# Fitting an antibody Fv to the acidic face of an acyl carrier protein

The binder, an antibody Fv, covers a strongly acidic surface on the acyl carrier protein of Coprococcus catus. Aspartates and glutamates line the helices and adjoining loops here, with a few hydrophobic side chains among them. Every structure and binding outcome below is a prediction from modeled complexes, not a measurement.

Target sequence: MTRDQVKDIVFRTFTDVIADDEIEITEDSGIMDDLDMDSIEMQEVFSDLEEEFEVEILDSMLKRMITIGDVIDVMTELQGKAD

Starting Fv: VH: QVQLQESGPGLVKPSETLSLTCTVSGGSVSSRRGYWGWIRQPPGKGLEWIGSISHSGSTNYNPSLKSRVTISVDTSKNQFSLKMNSMTAADTAVYYCARIHVRRDRRGTYYPWVYFAYWGQGTLVTVSS VL: QSALTQPPSVSGAPGQRVAISCTGSSANIGAGAAVHWYQQLPRTAPKLLIYGNSRRISGVPDRFSGSQSGTSASLVITGLQPEDEADYFCQSLDSSTLHIVFGTGTKVTVL

Backbone model:
């Protein structure tokens, strides 16, 4: 998958969990600082991503995910290594 | 990290008004990401949804209780509250506050998923003369 | 409106499988409203166990699984453990009013 294909899936996942079309989501959006997501909401996002990409997201990878752009980068790396 | 704590009187006389407050910590009652709700459980019985309020102040009430219930938010104190008029012995229950998550299904179904993600410890309210 | 119907109790020995049904109608589960499950340990508040029919909350063991079919849902506990002794409630949404609907509750007893 290209980074743009990964981006589309990640954006859809956050959009579904947030469930508010008035909230703008960009790659620069801070997951906690801008989106104010709680720990269960983040768990929901990660569970959806693991299912969609058929990968496991490790705790060390979670610490790198500050923005939505970071999530796209990490998922792109994981998907590229699954081959 | 979201934590909820109910507070209010444990004893209410028949016909009086119950007033409970839920204090939220580790999050904001004005968060655009969810709803806040009240649920009760009579001793030894099941769960009954009382009502909910959104960050914008929109309320949704159990129709069997709607005529006696008001839920409100105080953003300055990071609290939301329940008032229930005309209390009777049948209203004796443990009262819980909760954070409600509302999200869409990944397949874009017709209905949102609406569920109680975080619960307070509960407070027993006894209605007795 | 009407509650979702659950058996009042189910029981099993340690290591066994138990299943808890949650029967709704065409106005809720049958209309496509998701089912969520809560565990209530003795003298504690309920806690979210499964959301969206089948998604486990972090920390919930794999021996808990949820499913939905038609107008009903099911919670299955395999490898039953003593700490699973609790009340279990399903919950869904009325499709027309968007009101919260709880199940009647099931007490799980570990023999």
């Amino acid at each position: 998958m290209t980074r743009d294909q990964v981006k589309d899936i990640v954006f859809r996942t956050f959009t579904d969990v947030i469930a508010d079309d008035e909230i703008e989501i960009t790659e620069d959006s801070g997951i906690m600082d801008d989106l104010d997501m709680d720990s269960i909401e983040m768990q929901e996002v990660f569970s959806d991503l693991e299912e969609e990409f058929e990968v496991e997201i490790l705790d060390s990878m979670l610490k790198r995910m500050i923005t939505i752009g970071d999530v796209i980068d990490v998922m792109t790396e994981l998907q590229g290594k699954a081959d | 990290q979201v934590q909820l704590q109910e507070s209010g009187p444990g004893l209410v006389k028949p016909s009086e008004t119950l007033s409970l407050t839920c204090t939220v910590s580790g999050g904001s009652v004005s968060s655009r990401r969810g709803y806040w709700g009240w649920i009760r459980q009579p001793p030894g019985k099941g769960l009954e949804w009382i009502g909910s309020i959104s960050h914008s102040g929109s309320t949704n009430y159990n129709p069997s209780l709607k005529s006696r219930v008001t839920i409100s938010v105080d953003t300055s104190k990071n609290q939301f509250s329940l008032k229930m008029n005309s209390m009777t012995a049948a209203d004796t229950a443990v009262y819980y506050c909760a954070r409600i998550h509302v999200r869409r299904d990944r397949r874009g179904t017709y209905y949102p998923w609406v569920y109680f993600a975080y619960w307070g410890q509960g407070t027993l309210v006894t209605v007795s003369s | 409106q009407s509650a979702l119907t659950q058996p009042p109790s189910v029981s099993g020995a340690p290591g066994q499988r138990v299943a808890i049904s949650c029967t709704g109608s065409s106005a809720n589960i049958g209309a496509g409203a998701a089912v969520h499950w809560y565990q209530q340990l003795p003298r504690t508040a309920p806690k979210l166990l499964i959301y969206g029919n089948s998604r486990r909350i972090s920390g919930v063991p794999d021996r808990f699984s949820g499913s939905q079919s038609g107008t009903s849902a099911s919670l299955v506990i395999t490898g039953l453990q003593p700490e699973d002794e609790a009340d279990y409630f399903c919950q869904s949404l009325d499709s027309s009013t968007l009101h919260i609907v709880f199940g009647t509750g099931t007490k799980v007893t570990v023999l």

Numbering is sequential along each chain, without an antibody numbering scheme. Binder residues are labelled heavy-chain or light-chain, and unlabelled residues belong to the target. Each trial is compared with the baseline, the best design up to that point, and its replacements carry forward only if they improve on it.

## CDR-H3 and neighbouring CDR-L2

Trial 1 changes heavy-chain tyrosine 118 to threonine, and predicted binding is far weaker. The tyrosine lies against Asp38 and Ile40, hydrogen bonding to Asp38, Ser39 and the Ile40 backbone. Threonine keeps a hydroxyl but has much less reach. The variant yields no reliable pose, so its own contacts are unknown.

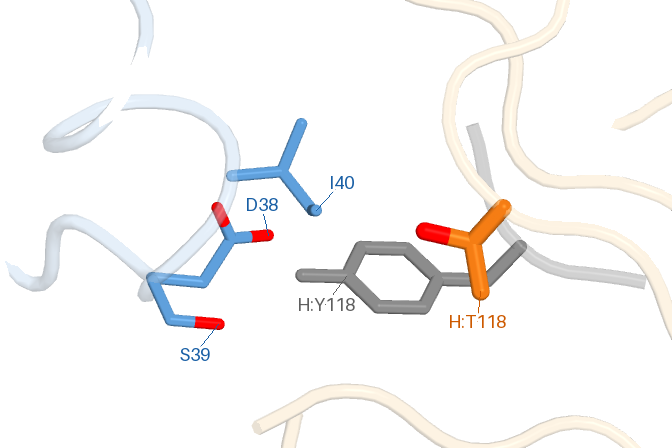
Heavy-chain tyrosine 118 to threonine beside Asp38, Ser39 and Ile40, with the old side chain gray, the new one orange and target residues blue, as in all close-ups. These views use one predicted model apiece and draw its polar contacts as dashes; the description keeps to bonds found in a majority of the models.

In trial 2, heavy-chain arginine 103 to tyrosine ranks worse. The arginine rests on Val17 and forms salt bridges with Glu44 and Asp48. Tyrosine still covers Val17 and hydrogen bonds to Asp48, but a neutral hydroxyl is probably a poor exchange for a positive charge between two carboxylates. The backbone hydrogen bond from heavy-chain Arg104 to Asp16 also disappears.

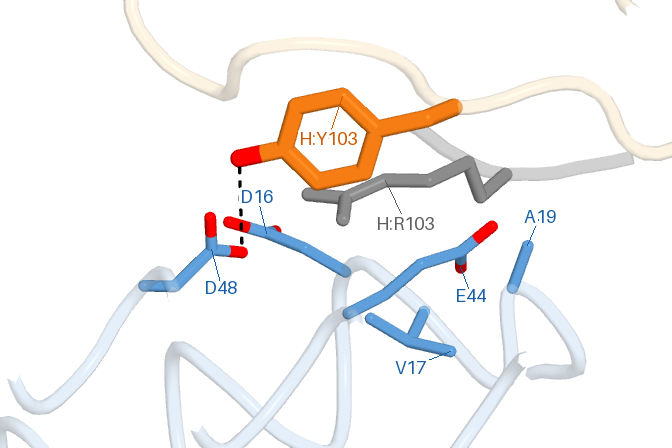
Heavy-chain arginine 103 to tyrosine, shown with Val17, Glu44 and Asp48.

Trial 3, heavy-chain arginine 106 to valine, is predicted to be damaging. Arginine stretches across Asp48 to pair with Glu51 and Glu52, whereas the short, uncharged valine only grazes Arg12 and Asp16. Losing the link to that acidic cluster is the likely cost.

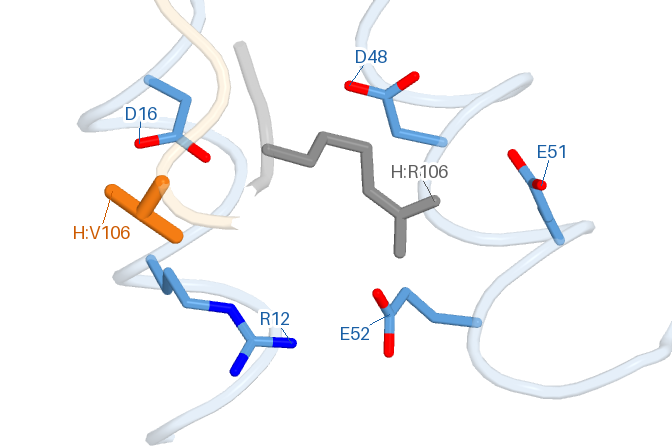
Heavy-chain arginine 106 to valine, with Arg12, Asp16, Asp48, Glu51 and Glu52.

With light-chain isoleucine 57 to tyrosine in trial 4, the modelled interaction gets much weaker. This CDR-L2 isoleucine makes only glancing contact with Ile40 and Gln43, so there is little direct interaction to lose. No dependable pose emerges for the variant, and one possibility is that the ring is too bulky for this spot.

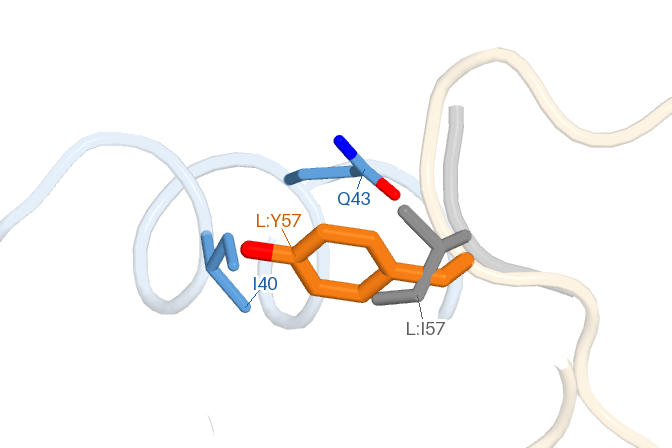
Light-chain isoleucine 57 to tyrosine near Ile40 and Gln43, with the variant laid onto the earlier design's pose.

Trial 5 takes heavy-chain tyrosine 118 to histidine, which is inferior by the score. Histidine keeps a hydrogen bond to Asp38 and still leans on Ile40, but gives up the bonds to Ser39 and the Ile40 backbone. The smaller ring appears to do only part of the tyrosine's job in this baseline.

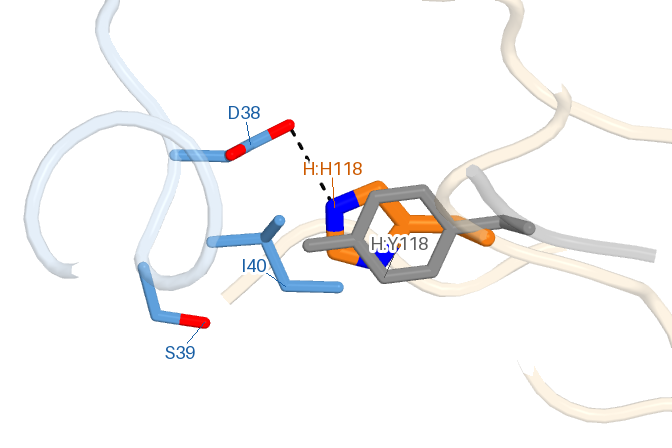
Heavy-chain tyrosine 118 to histidine next to Asp38, Ser39 and Ile40.

Trial 6 pairs heavy-chain histidine 101 to lysine with heavy-chain arginine 106 to alanine, and the design ranks worse. The histidine hydrogen bonds to Asp38 and sits against Ile40 and Glu41. Lysine leaves Asp38 and Ile40, instead forming a salt bridge with Glu41 and a hydrogen bond to the Val17 backbone. Alanine, like valine, abandons Glu51 and Glu52. That loss could account for the result, so the lysine's own effect remains open.

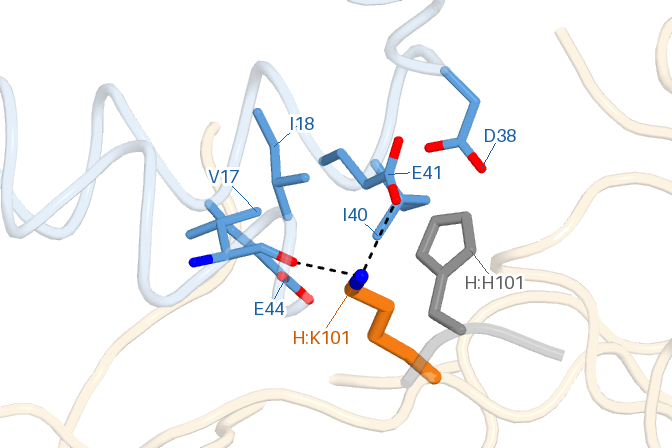
Heavy-chain histidine 101 to lysine among Val17, Asp38, Ile40 and Glu41.

For trial 7, the replacements are heavy-chain arginine 99 to proline and heavy-chain tyrosine 118 to asparagine. Predicted binding is far weaker. Both original residues engage Asp38, the arginine through a salt bridge, and proline removes that charge while constraining the backbone at the base of CDR-H3. The variant has no trustworthy pose, and the two effects cannot be separated.

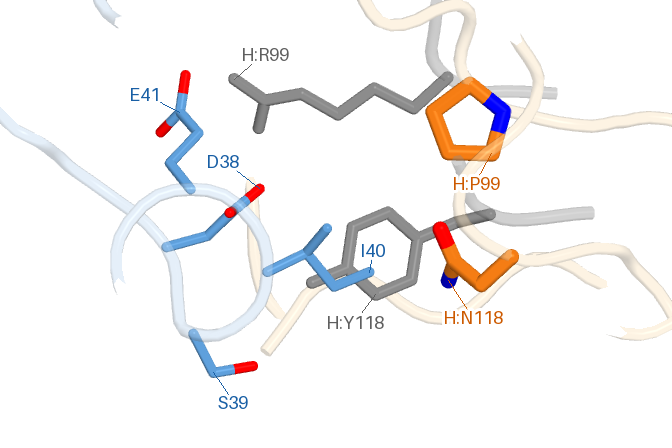
Heavy-chain arginine 99 to proline and tyrosine 118 to asparagine, shown with Asp38, Ser39, Ile40 and Glu41.

## The helix carrying Ile40 and Glu44

Trial 8 combines heavy-chain tyrosine 118 to serine with light-chain tyrosine 51 to methionine. The pair is predicted to be advantageous and becomes the baseline. Serine makes no lasting contact with the target. At the light-chain framework position, however, tyrosine lies only against Glu44, while flexible methionine spreads over Ile40, Gln43 and Glu44.

Nearby, heavy-chain Arg103 and Trp113 settle against Glu44, and heavy-chain Tyr115 trades its Glu44 hydrogen bond for contact with Ile40. This repacking may make up for the missing heavy-chain tyrosine, whose earlier replacements all fare poorly. Neither change is tested alone, so the credit belongs to the pair.

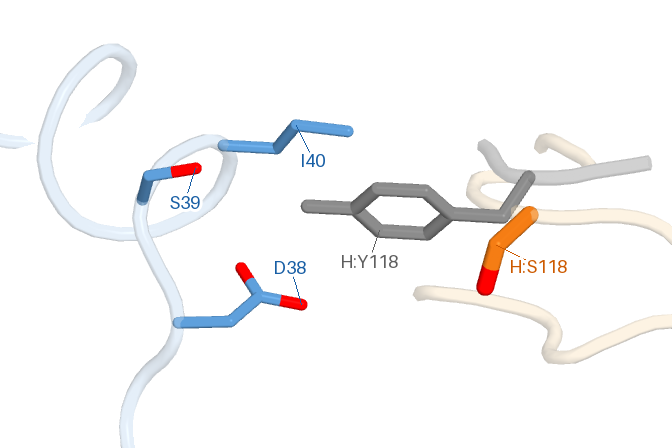
Heavy-chain tyrosine 118 to serine beside Asp38, Ser39 and Ile40.

In trial 9, heavy-chain arginine 103 to phenylalanine ranks far worse. The arginine now packs against Val17 and Glu44 while pairing with Glu44 and Asp48. Phenylalanine offers those acids neither a charge nor the hydroxyl that tyrosine has. No reliable pose is found, but both aromatic variants suggest that this site prefers a positive charge.

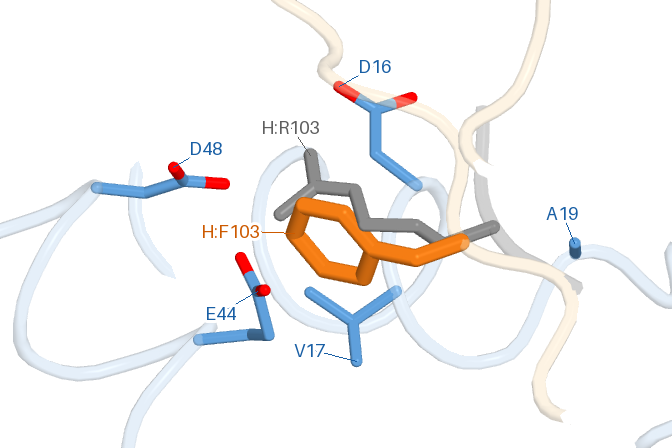
Heavy-chain arginine 103 to phenylalanine near Val17, Glu44 and Asp48, with the variant laid onto the earlier design's pose.

Trial 10 makes light-chain methionine 51 to asparagine together with light-chain isoleucine 57 to tyrosine, and the modelled interaction gets far weaker. Asparagine swaps methionine's broad packing for a hydrogen bond to Glu44. The new tyrosine rests on Gln43, while heavy-chain His101 loses Asp38 and Ile40. Since the same tyrosine is damaging alone in trial 4, the drop cannot be pinned on asparagine.

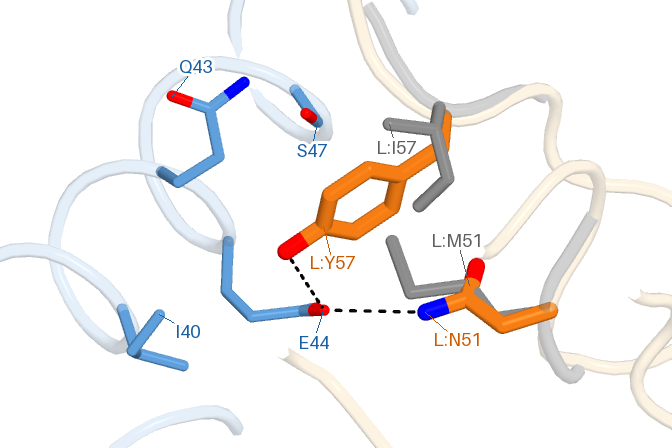
Light-chain methionine 51 to asparagine and isoleucine 57 to tyrosine near Ile40, Gln43 and Glu44, with the old binder laid onto the new pose.

## CDR-H1 and CDR-L2 on either side of the site

Trial 11 introduces heavy-chain arginine 33 to tyrosine and heavy-chain valine 102 to methionine, a combination that is inferior by the score. The CDR-H1 arginine pairs with Glu41, hydrogen bonds to the Ile18 backbone and lies against Ile18 and Asp36. Tyrosine retains only the Asp36 contact. Heavy-chain Arg32 takes over Glu41 but leaves Asp20 and Glu22. Methionine, like the valine, only brushes Val17, Ile18 and Ala19, which makes the lost arginine the likelier, though unproven, cause.

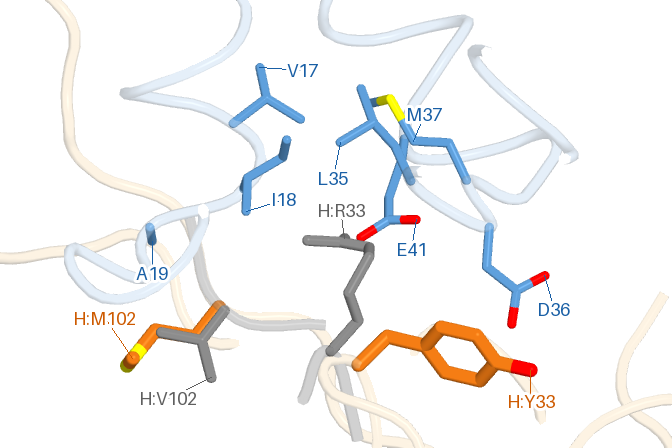
Heavy-chain arginine 33 to tyrosine and valine 102 to methionine, with Val17, Ile18, Ala19, Asp36 and Glu41.

Light-chain arginine 55 to asparagine, in trial 12, is predicted to be severely damaging. The arginine lies over Ser47 and forms salt bridges with Glu44, Asp48 and Glu51, which run along one side of a helix. Short, neutral asparagine scarcely reaches Ser47, and heavy-chain Arg106 loses Glu52 as well. Both length and charge seem to matter here.

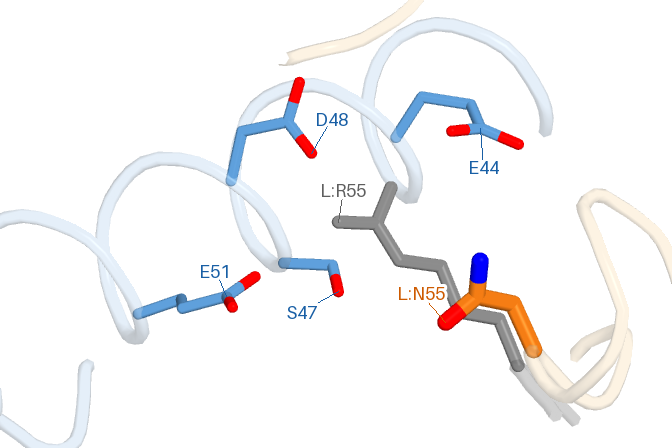
Light-chain arginine 55 to asparagine facing Glu44, Ser47, Asp48 and Glu51.

Trial 13 changes heavy-chain arginine 32 to lysine and is predicted to be tolerated, ranking about level with the baseline, which stays in place. Lysine keeps the contact with Ile23 but drops the salt bridges to Asp20 and Glu22. These pairings with a target loop may contribute little, or the retained positive charge may be enough.

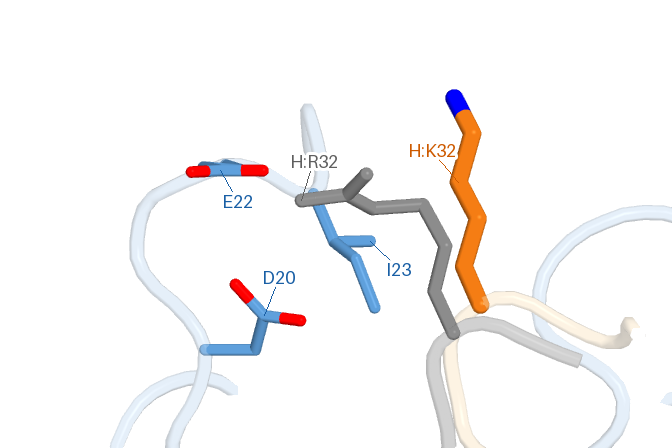
Heavy-chain arginine 32 to lysine beside Asp20, Glu22 and Ile23.

Trial 14 joins heavy-chain arginine 33 to lysine with heavy-chain arginine 104 to tyrosine, and predicted binding is much weaker. Lysine preserves the Glu41 salt bridge, packs against Ile18 and Ile23, and shifts its hydrogen bonding to the backbone of Leu35 and Asp36. Tyrosine keeps the backbone bond to Asp16 and the packing on Asp16 and Ala19, but loses the Asp21 salt bridge. With so much retained, the contacts do not readily explain the size of the drop.

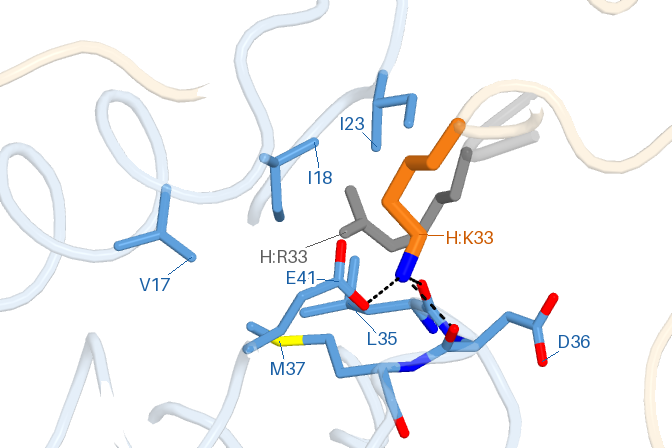
Heavy-chain arginine 33 to lysine, shown with Ile18, Ile23, Leu35, Asp36 and Glu41.

## Across the heavy-chain and light-chain contacts

In trial 15, heavy-chain arginine 104 to lysine accompanies light-chain methionine 51 to tyrosine. The design ranks far worse. Lysine conserves the charge that faces Asp21, though with fewer ways to hydrogen bond. The restored tyrosine removes methionine from the Ile40 patch while heavy-chain Ser118 remains, splitting the pair from trial 8. Without a credible pose, either replacement could be responsible.

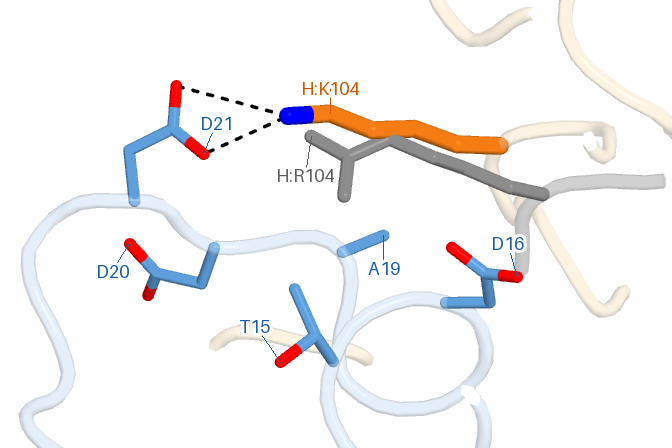
Heavy-chain arginine 104 to lysine near Asp16, Ala19 and Asp21.

With heavy-chain arginine 106 to leucine in trial 16, the modelled interaction gets weaker. In this baseline the arginine pairs with Asp48, Glu51 and Glu52, while leucine merely skims Asp16. As with valine and alanine, a hydrocarbon side chain leaves the cluster behind, suggesting that extra bulk cannot substitute for charge.

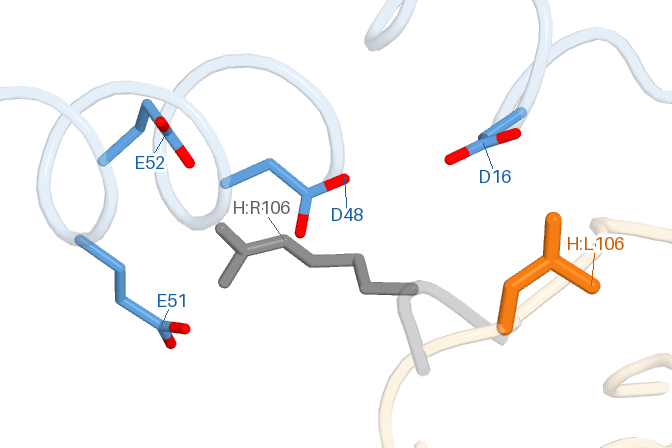
Heavy-chain arginine 106 to leucine, with Asp16, Asp48, Glu51 and Glu52.

Trial 17, light-chain isoleucine 57 to valine, is superior by the score and becomes the baseline. Isoleucine grazes Ile40 and Gln43, the smaller valine grazes only Gln43, and heavy-chain Tyr115 regains its hydrogen bond to Glu44. Valine's own contacts do not explain the gain. Less bulk may let the neighbours settle, which would also fit the poor results with tyrosine here.

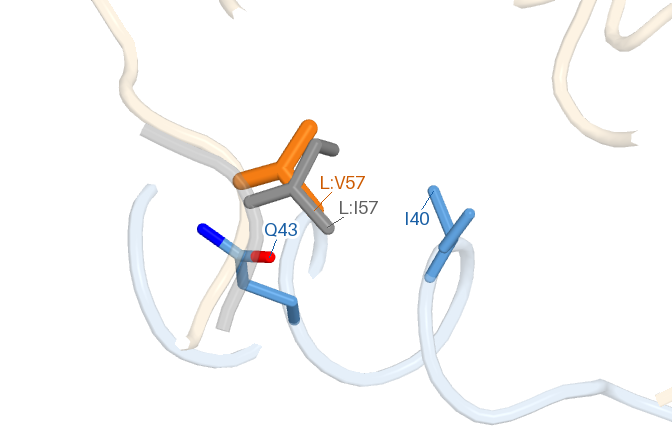
Light-chain isoleucine 57 to valine next to Ile40 and Gln43.

## What this target wants from a binder

The best design overall comes from trial 17 and carries heavy-chain Ser118 with light-chain Met51 and Val57. It ranks far better than the starting Fv, and its interface is predicted with confidence.

Final Fv: VH: QVQLQESGPGLVKPSETLSLTCTVSGGSVSSRRGYWGWIRQPPGKGLEWIGSISHSGSTNYNPSLKSRVTISVDTSKNQFSLKMNSMTAADTAVYYCARIHVRRDRRGTYYPWVYFASWGQGTLVTVSS VL: QSALTQPPSVSGAPGQRVAISCTGSSANIGAGAAVHWYQQLPRTAPKLLIMGNSRRVSGVPDRFSGSQSGTSASLVITGLQPEDEADYFCQSLDSSTLHIVFGTGTKVTVL

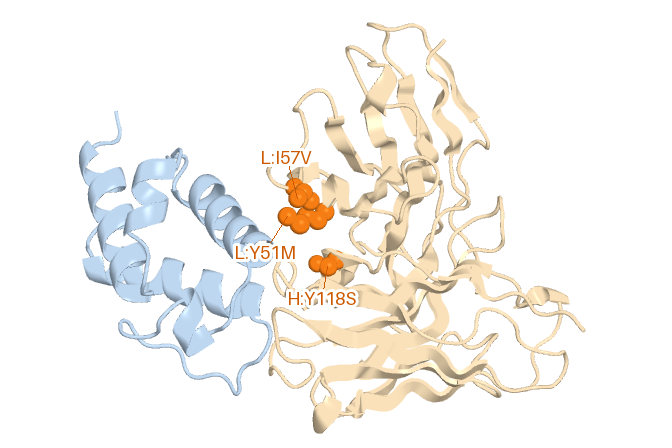
The whole final complex, with the target pale blue, the binder pale orange and side chains that differ from the start as orange spheres.

Above all, the predictions favor long, positively charged side chains facing Glu44, Asp48, Glu51 and Glu52. Heavy-chain Arg103 and Arg106 and light-chain Arg55 fill that role, and every neutral replacement tried at those positions ranks worse. Heavy-chain Arg33 at Glu41, His101 at Asp38 and Arg104 along Asp16 also look worth keeping, although they are only changed in pairs. Heavy-chain position 32 accepts either arginine or lysine.

Around Ile40 and Glu44, the predictions favor flexible, nonpolar light-chain Met51 together with small heavy-chain Ser118, alongside the rings of heavy-chain Trp113 and Tyr115. Light-chain position 57 does best with a compact valine. They argue against a bulky tyrosine there, against replacing heavy-chain Tyr118 on its own with threonine or histidine, and against trading the arginines on the acidic helix for aromatic, aliphatic or short polar side chains.